# Fitting a Helical Minibinder to Mobile Mystery Protein A

One methionine on a helix of Mobile mystery protein A, from Allomuricauda, lies where both helices of a 70-residue minibinder can reach it. In the starting design, the binder's first helix runs past this methionine along a partly hydrophobic surface bordered by charges, and its second helix covers one edge. All structures and binding outcomes described here come from prediction, and none has been measured.

Target sequence: MRNKQKLLIEQLDQKLRPFSEARKVPIPERGWIHTIRTALNMTMAQLGTQLNITRQGVKNIEVSEANGRITLNSLKDVAHAMDLKLVYALVPVDGTINDLIQLKAEKLAKKIVLRTNQNMKLENQGIGDEKIEKTIKELADEIKREMRRSLWD

Starting binder sequence: NSDIEIIRLEIRALIYFLTMYLNMMDENEGDPEMTRKLERMYEKALRQLHENMRELERLEAEEEEEEEEQ

A model of the two together, with the target as the first chain:
């Protein structure tokens, strides 16, 4: 189970690697459809002809993208009409999916260790922060190896 | 079950604390006040460990019963 999950995460990170630089690219304020259409010197009427819709329909689509209300199917259809391919992914804000899991495991381990330490706080007087941090790291390593659902609680 | 997972992690944390106290007793050989404090901490952690182990057994039995009823 744990080794299978680790392999899946490694394969996912490999698949997501081409998208890592894309997370730095701002989406144009007027949307990609408008930006690319105008760069190609294509009128809304010409794109409408390819989509079998009116000029106003194309304007509505471009507004819909800019407002974040457009569907993935609509984006795919417009891209196809322009001889383009829609590509997309969900990527971590920073680093890899493996890094995300590590961060969650460390957060959970810290919560558990500090809560356990708090329950015994008068008895742990005189224990250095270094020893507590080592315990947190050791527990985090176990949490990551087991890949338990409690990571996401 | 999330409760079972949390209790297992607490048990692991307590085992790490028990090991830490034993090592500190060795490191503080010759300091009877510190050694006595560490022994009290060890005993408290051991009691908590046994309580958590009993609670884990209770929850696992409860989960097994629920699975058989389904």
């Amino acid at each position: 189970m744990r080794n299978k999950q680790k392999l899946l995460i490694e394969q996912l990170d490999q698949k997501l690697r081409p998208f890592s630089e894309a997370r730095k690219v701002p989406i144009p304020e007027r949307g990609w459809i408008h930006t690319i259409r105008t760069a190609l010197n294509m009128t809304m009427a010409q794109l409408g002809t390819q989509l079998n819709i009116t000029r106003q329909g194309v304007k509505n689509i471009e507004v819909s993208e800019a407002n974040g209300r457009i569907t993935l199917n609509s984006l795919k259809d417009v891209a196809h009409a322009m001889d383009l391919k829609l590509v997309y992914a969900l990527v971590p804000v920073d680093g890899t999916i493996n890094d995300l899991i590590q961060l969650k495991a460390e957060k959970l381990a810290k919560k558990i260790v500090l809560r356990t330490n708090q329950n015994m706080k008068l008895e742990n007087q005189g224990i250095g922060d270094e020893k507590i941090e080592k315990t947190i790291k050791e527990l985090a390593d176990e949490i990551k190896r087991e890949m338990r659902r409690s990571l996401w609680d | 079950n999330s409760d079972i997972e949390i209790i297992r992690l607490e048990i692991r944390a307590l085992i790490y604390f028990l090991t830490m106290y034993l090592n500190m007793m060795d490191e503080n050989e010759g300091d009877p006040e510190m050694t006595r404090k560490l022994e009290r901490m060890y005993e408290k952690a051991l009691r908590q460990l046994h309580e958590n182990m009993r609670e884990l057994e209770r929850l696992e039995a409860e989960e097994e019963e629920e699975e058989e009823e389904q």

Each step mutates the incumbent, meaning the best design so far. Residues numbered up to 70 belong to the binder, and those above 100 to the target.

## The length of the interface

Step 1 is E5K+F17T+K37G. The binder's Glu5 forms a salt bridge with the target's Arg148 and touches Ser150, Phe17 nestles among Thr116, Asn117, Met120 and Ile132, and Lys37 hydrogen-bonds to the Gln125 backbone. The predicted binding outlook is strongly negative, and the starting design stays. The variant cannot be placed reliably on the target. Charge reversal, loss of an aromatic ring and a helix-loosening glycine could each contribute.

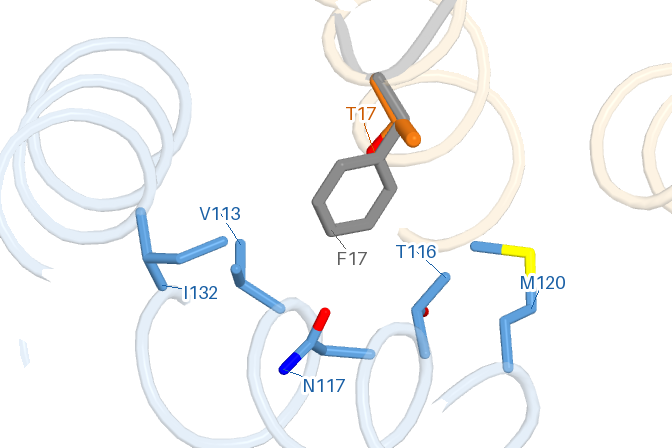
F17T, with the variant laid onto the earlier design's pose, shows the old side chain in gray, the new in orange, and target residues including Thr116, Met120 and Ile132 in blue. Only one of the repeated predictions is pictured each time, with dashes for its possible hydrogen bonds; a bond that most other predictions lack is treated as absent in the text.

Step 2, E5Y+I6W, replaces the same glutamate and its neighbor Ile6, which rests on Ile112. The variant's modelled engagement with the target remains about steady, so it is not kept. Tyr5 lies against Leu108, Arg148, Ser150 and Leu151, and Trp6 against Leu108, Lys111, Ile112 and Arg115. The broader packing may only offset the loss of the salt bridge and of Met20's contact with Ile127.

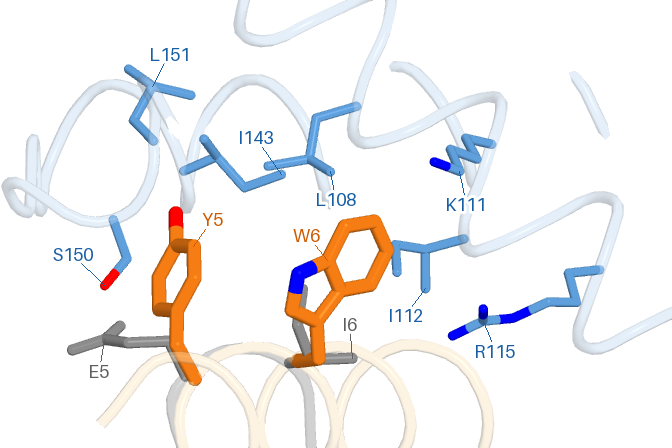
E5Y+I6W is shown with the target's Leu108, Lys111, Ile112, Arg115, Ser150 and Leu151.

Step 3 is I6M+I7V+Y16F. Ile6 touches Ile112, Ile7 has no lasting target partner, and Tyr16 lies across Thr135, Glu138 and Leu139 while hydrogen-bonding to Glu142. Introducing these mutations leaves predicted affinity about unchanged, and the incumbent stands. Met6 and Phe16 preserve the packing, so the lost hydrogen bond appears to be worth little.

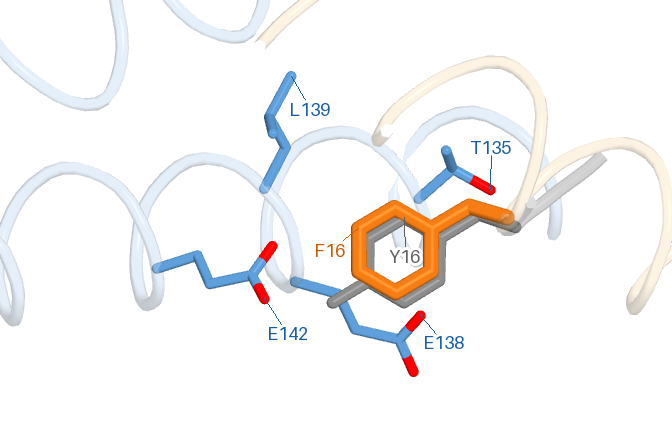
Y16F is shown with the target's Thr135, Glu138, Leu139 and Glu142.

Step 4, N52K, alters a second-helix asparagine that makes no consistent contact with the target. If it is applied, binding is expected to stay flat, and it is set aside. Lys52 finds no partner either, which probably explains the indifference.

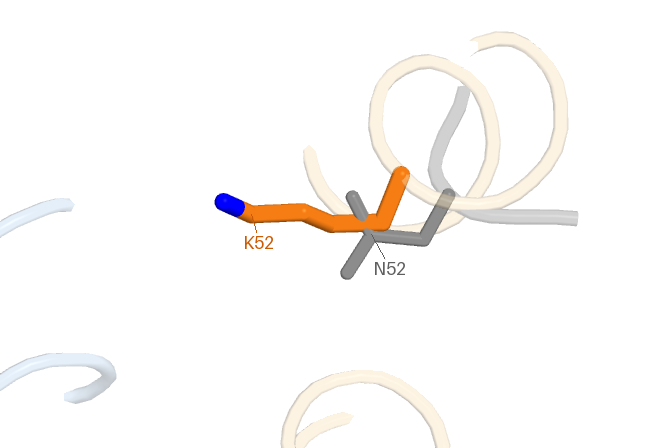
N52K is shown with no target residue near enough to draw.

## The binding face of the first helix

Step 5, F17Y, adds a hydroxyl to the ring that sits among Thr116, Asn117, Met120 and Ile132. The computed outlook is negative, and Phe17 stays. No dependable bound arrangement emerges. A plausible reading is that the site poorly accommodates a longer, polar ring tip, which must shed water to enter.

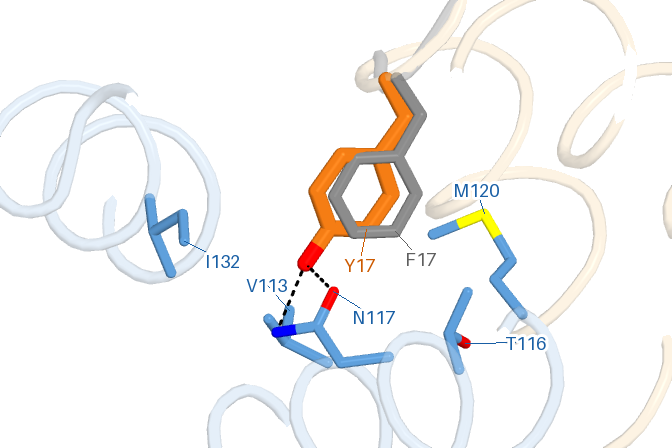
F17Y is shown among the target's Val113, Thr116, Asn117, Met120 and Ile132.

Step 6 is E10I+Y16V+E27Q. Glu10 and Glu27 form salt bridges with Arg115 and Lys131 respectively, while Tyr16 covers the patch around Leu139. Predicted engagement fades sharply, and the variant is discarded. Its position on the target is uncertain. Both acids are gone, and valine is short and a poor helix former, but these possible costs cannot be separated.

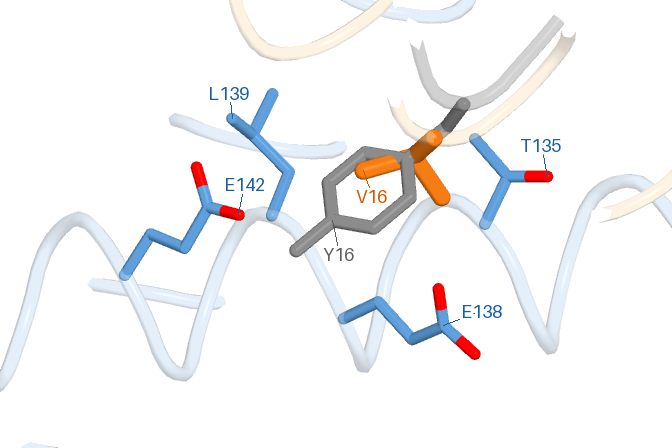
Y16V is shown facing the target's Thr135, Glu138, Leu139 and Glu142.

Step 7, L9P, replaces a leucine that fits against Leu108, Ile112 and Ile143. Introducing it greatly decreases predicted affinity, leaving the incumbent in place. The model yields no trustworthy complex. Proline lacks the backbone amide hydrogen a helix relies on, so it probably distorts the first helix as well as removing hydrophobic bulk.

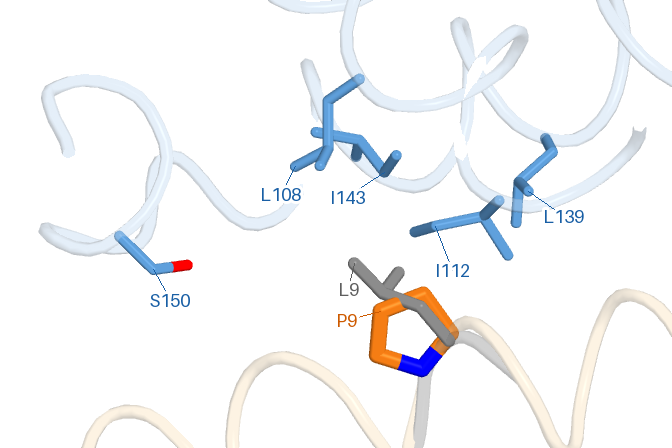
L9P is shown near the target's Leu108, Ile112, Leu139 and Ile143.

Step 8, F17K, puts a flexible, charged chain in place of the ring beside Met120 and Ile132. With this mutation, binding is expected to fall steeply, and Phe17 again stays. No new contacts can be assigned with confidence. The likely penalty comes from trading aromatic packing for a charge in a sheltered site.

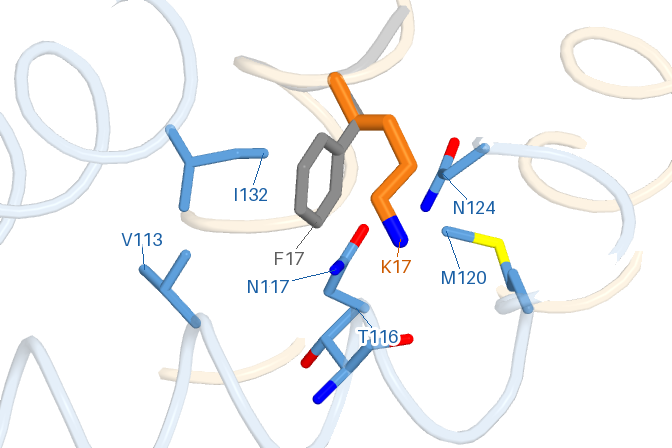
F17K, laid onto the earlier design's pose, is shown with the target's Thr116, Asn117, Met120 and Ile132.

## The loop around the target's Arg148

Step 9 is E5D+R8E. Glu5 pairs with Arg148 and touches Ser150, while the binder's Arg8 holds its own positive charge near that same arginine. The predicted outlook is positive, and this variant becomes the incumbent. Glu8 now forms a salt bridge with Arg148. Asp5 retains its bridge and hydrogen-bonds to the side chain and backbone of Ser150. Turning repulsion into attraction and fitting a shorter acid to the loop may both help, even though the binder's Arg12 now approaches Arg148.

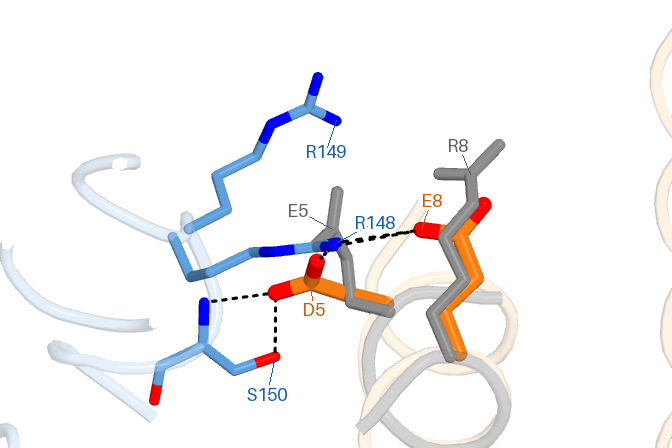
E5D+R8E is shown beside the target's Arg148, Arg149 and Ser150.

## The central patch and the Met120 edge

Step 10 is Y16L+N23E+Q48F. In the incumbent, Tyr16 rests on Thr135 and Glu138, while Asn23 and Gln48 have no regular target partners. Modelled engagement intensifies, and all three mutations are carried forward. Leu16 reaches Leu139 as well as Thr135 and Glu138, Glu23 just grazes Lys134, and Phe48 settles onto Asn119 and Met120. Added hydrophobic packing is a reasonable explanation, although no single mutation can claim the gain.

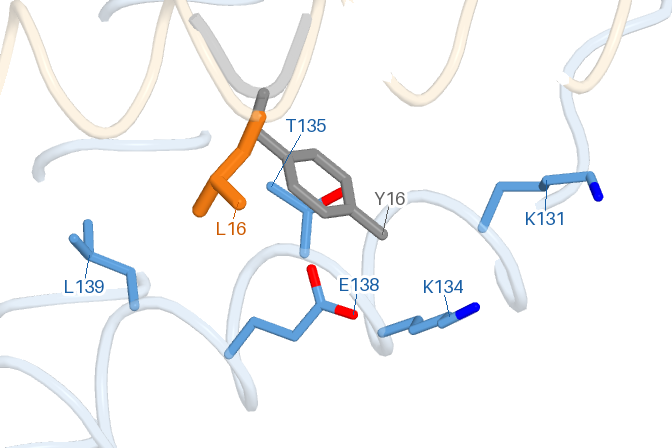
Y16L is shown with the target's Lys134, Thr135, Glu138 and Leu139.

Step 11, L16Y+F17Y, changes that leucine on Thr135, Glu138 and Leu139, together with Phe17, now against Val113, Thr116, Asn117 and Met120. Introducing the pair decreases predicted affinity, so neither is kept. Tyr16 hydrogen-bonds to Glu142 but leaves Leu139, and Tyr17 hydrogen-bonds to Asn117 but packs only against Thr116. The polar bonds apparently fail to repay the lost packing, consistent with F17Y alone in step 5.

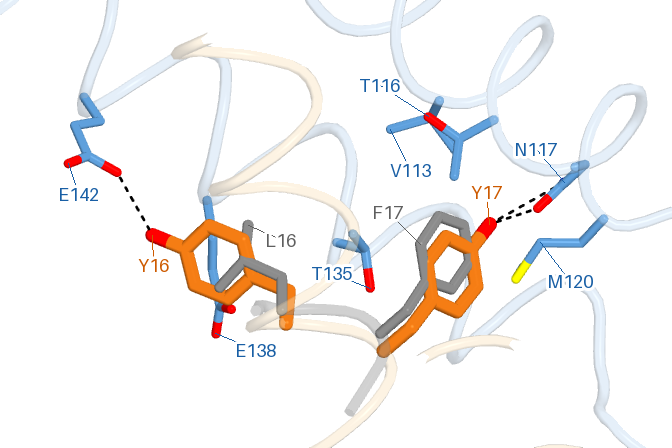
L16Y+F17Y is shown with the target's Thr116, Asn117, Met120, Thr135, Glu138 and Glu142.

Step 12 is M24V+F48Y. Met24 touches Ile127 and Lys131, and Phe48 covers Asn119 and Met120. If both are applied, computed binding stays about flat, and the incumbent holds. Tyr48 keeps the same partners, suggesting that this edge tolerates a hydroxyl. Val24 retains only Ile127, and contacts gained and lost elsewhere may balance out.

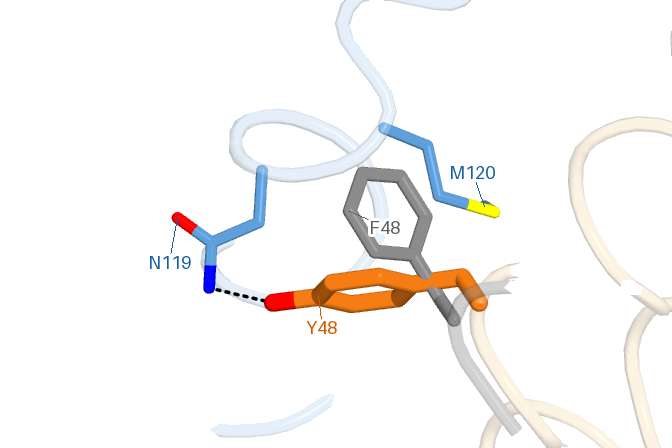
F48Y is shown against the target's Asn119 and Met120.

Step 13, L9I, swaps in an isomer of the leucine that contacts Leu108, Ile112, Ile143 and Arg148. The predicted outlook is positive, making this the new incumbent. Ile9 gives up Leu108 for Leu139 and keeps the other partners. Elsewhere, Phe17 gains Thr135, Lys44 hydrogen-bonds to the Asn119 backbone, and Arg12 loses both its proximity to Arg148 and a salt bridge with Glu146. The different branching may seat the helix more favorably.

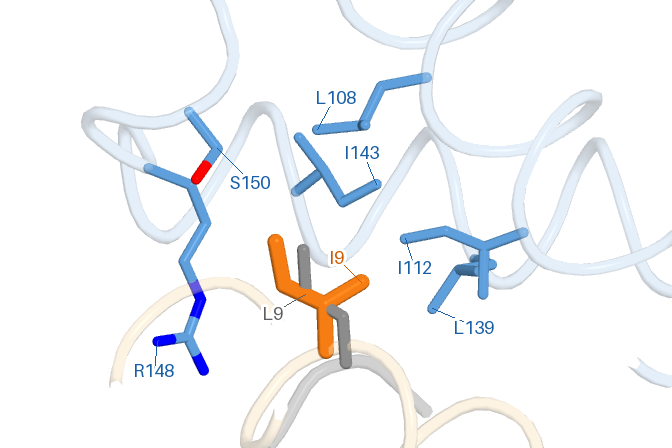
L9I is shown among the target's Leu108, Ile112, Leu139, Ile143 and Arg148.

## The rim of the site

Step 14 is Y21F+L38Y. Tyr21 only brushes Met120 and Ile127, and Leu38 scarcely reaches Ile127. Predicted engagement remains about steady, and the variant is not adopted. Phe21 lies against Leu122 and Ile127, and Tyr38 hydrogen-bonds to the Gly126 backbone. These gains may be cancelled as Phe17 leaves Thr135 and Lys44 loses its bond to Asn119.

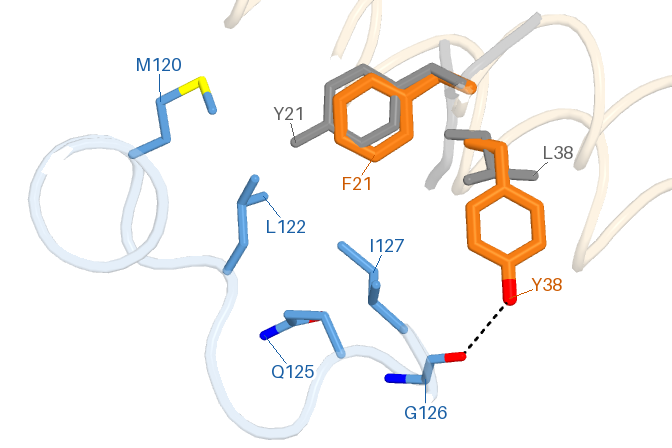
Y21F+L38Y is shown beside the target's Met120, Leu122, Gly126 and Ile127.

Step 15 is I6E+Y21F+K44V. Ile6 touches Ser150, Tyr21 skims Met120 and Ile127, and Lys44 rests on Met120 while bonding to the Asn119 backbone. Introducing the set leaves computed affinity essentially unchanged, and the incumbent remains. Glu6 forms salt bridges with Lys111 and Arg115, Phe21 again meets Leu122 and Ile127, and Val44 keeps only Met120. The new bridges may add little because water competes for charges at a rim.

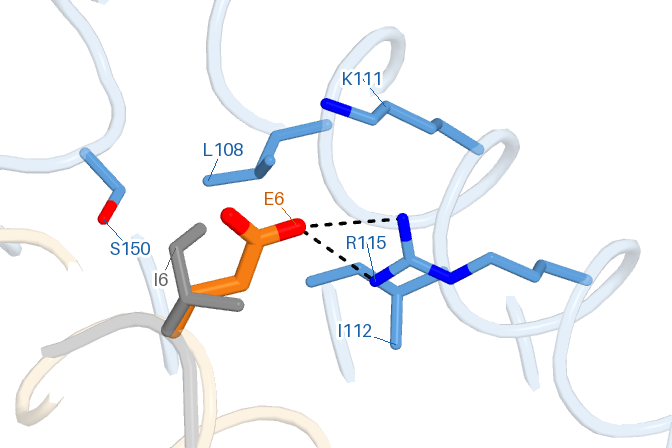
I6E is shown near the target's Lys111, Ile112, Arg115 and Ser150.

## The middle and ends of the first helix

Step 16, A13P, replaces a small mid-helix residue in light contact with Ile112, Thr116 and Leu139. If it is applied, predicted binding drops a long way, so Ala13 is retained. Pro13 packs against those same residues, but Asp5 loses its hydrogen bonding to Ser150 and its packing on Arg148. Proline probably strains the helix enough to disturb contacts two turns away.

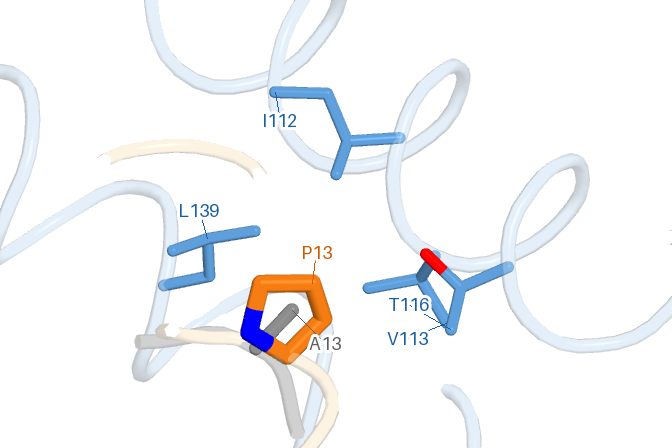
A13P is shown with the target's Ile112, Val113, Thr116 and Leu139.

Step 17 is D5Y+F17W. Asp5 bonds to Arg148 and Ser150, and Phe17 contacts Val113, Thr116, Asn117, Ile132 and Thr135. The modelled outlook is negative, and the pair is dropped. Tyr5 packs as it did in step 2, without the aspartate's salt bridge or hydrogen bonds. Trp17 reaches Met120 and hydrogen-bonds to Thr116, but leaves Ile132 and Thr135. Either exchange could account for the decline.

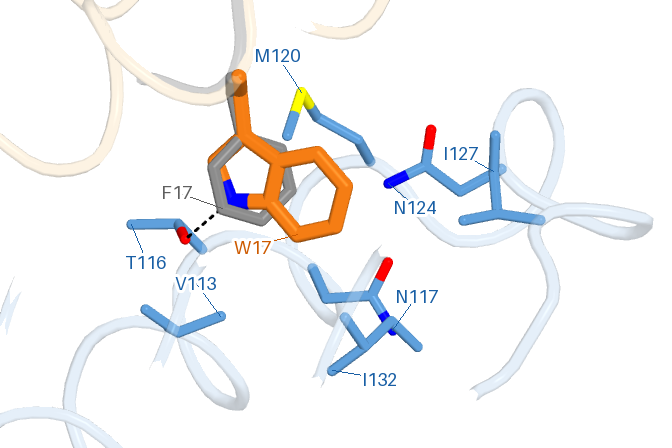
F17W is shown among the target's Val113, Thr116, Asn117, Met120 and Ile132.

Step 18 is S2T+I6L+E27M. Ser2 grazes Ser150 and Asp153, Ile6 rests on Ser150, and Glu27 pairs with Lys131. Predicted engagement holds about steady, and the incumbent is unchanged. Thr2 behaves like the serine, Leu6 lightly touches Ile112 and Ser150, and Met27 merely brushes Lys131. The salt bridge at this end therefore seems dispensable.

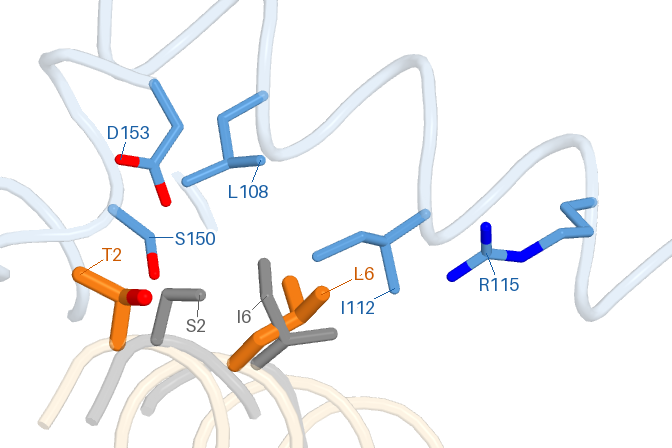
S2T+I6L is shown near the target's Ile112, Arg115, Ser150 and Asp153.

## The interface as a whole

The best design overall is the one from step 13, carrying E5D+R8E+L9I+Y16L+N23E+Q48F. It is predicted to bind far better than the starting design, and its interface is modelled with confidence.

Final binder sequence: NSDIDIIEIEIRALILFLTMYLEMMDENEGDPEMTRKLERMYEKALRFLHENMRELERLEAEEEEEEEEQ

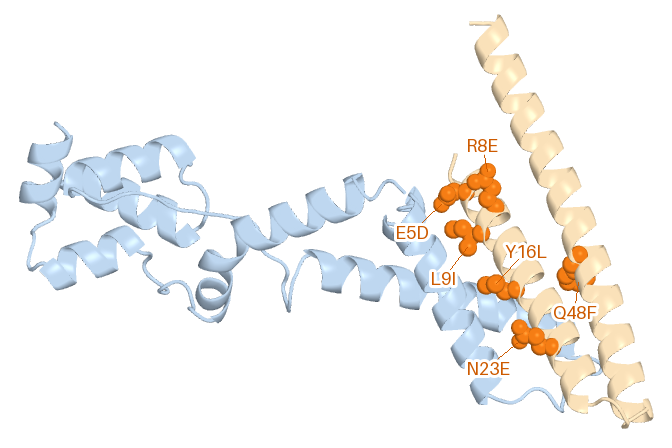
The final complex shows the target in pale blue and the binder in pale orange, with side chains that differ from the start as orange spheres.

The predictions favor an unbroken first helix with a closely fitted hydrophobic face. Ile9 sits among the target's Ile112, Leu139 and Ile143, Leu16 lies over Thr135 and Leu139, and Phe17 fits between Val113, Thr116 and Ile132. Every variant that replaces Phe17 fares worse, although only tyrosine and lysine are tested alone. On the second helix, either phenylalanine or tyrosine at position 48 suits the Met120 edge.

Around this core, the predictions favor acids facing the target's basic residues, especially Asp5 and Glu8, introduced together, at Arg148 and Ser150. Glu10 also pairs with Arg115, and Arg12 with Glu142, though neither pairing is tested in isolation. Binder positions 6, 21, 24, 27 and 52 accept substitutions without evident gain. The changes to avoid are proline within the first helix, a polar or charged replacement for Phe17, and probably positive charge near Arg148 or a hydrogen bond bought at the expense of central packing.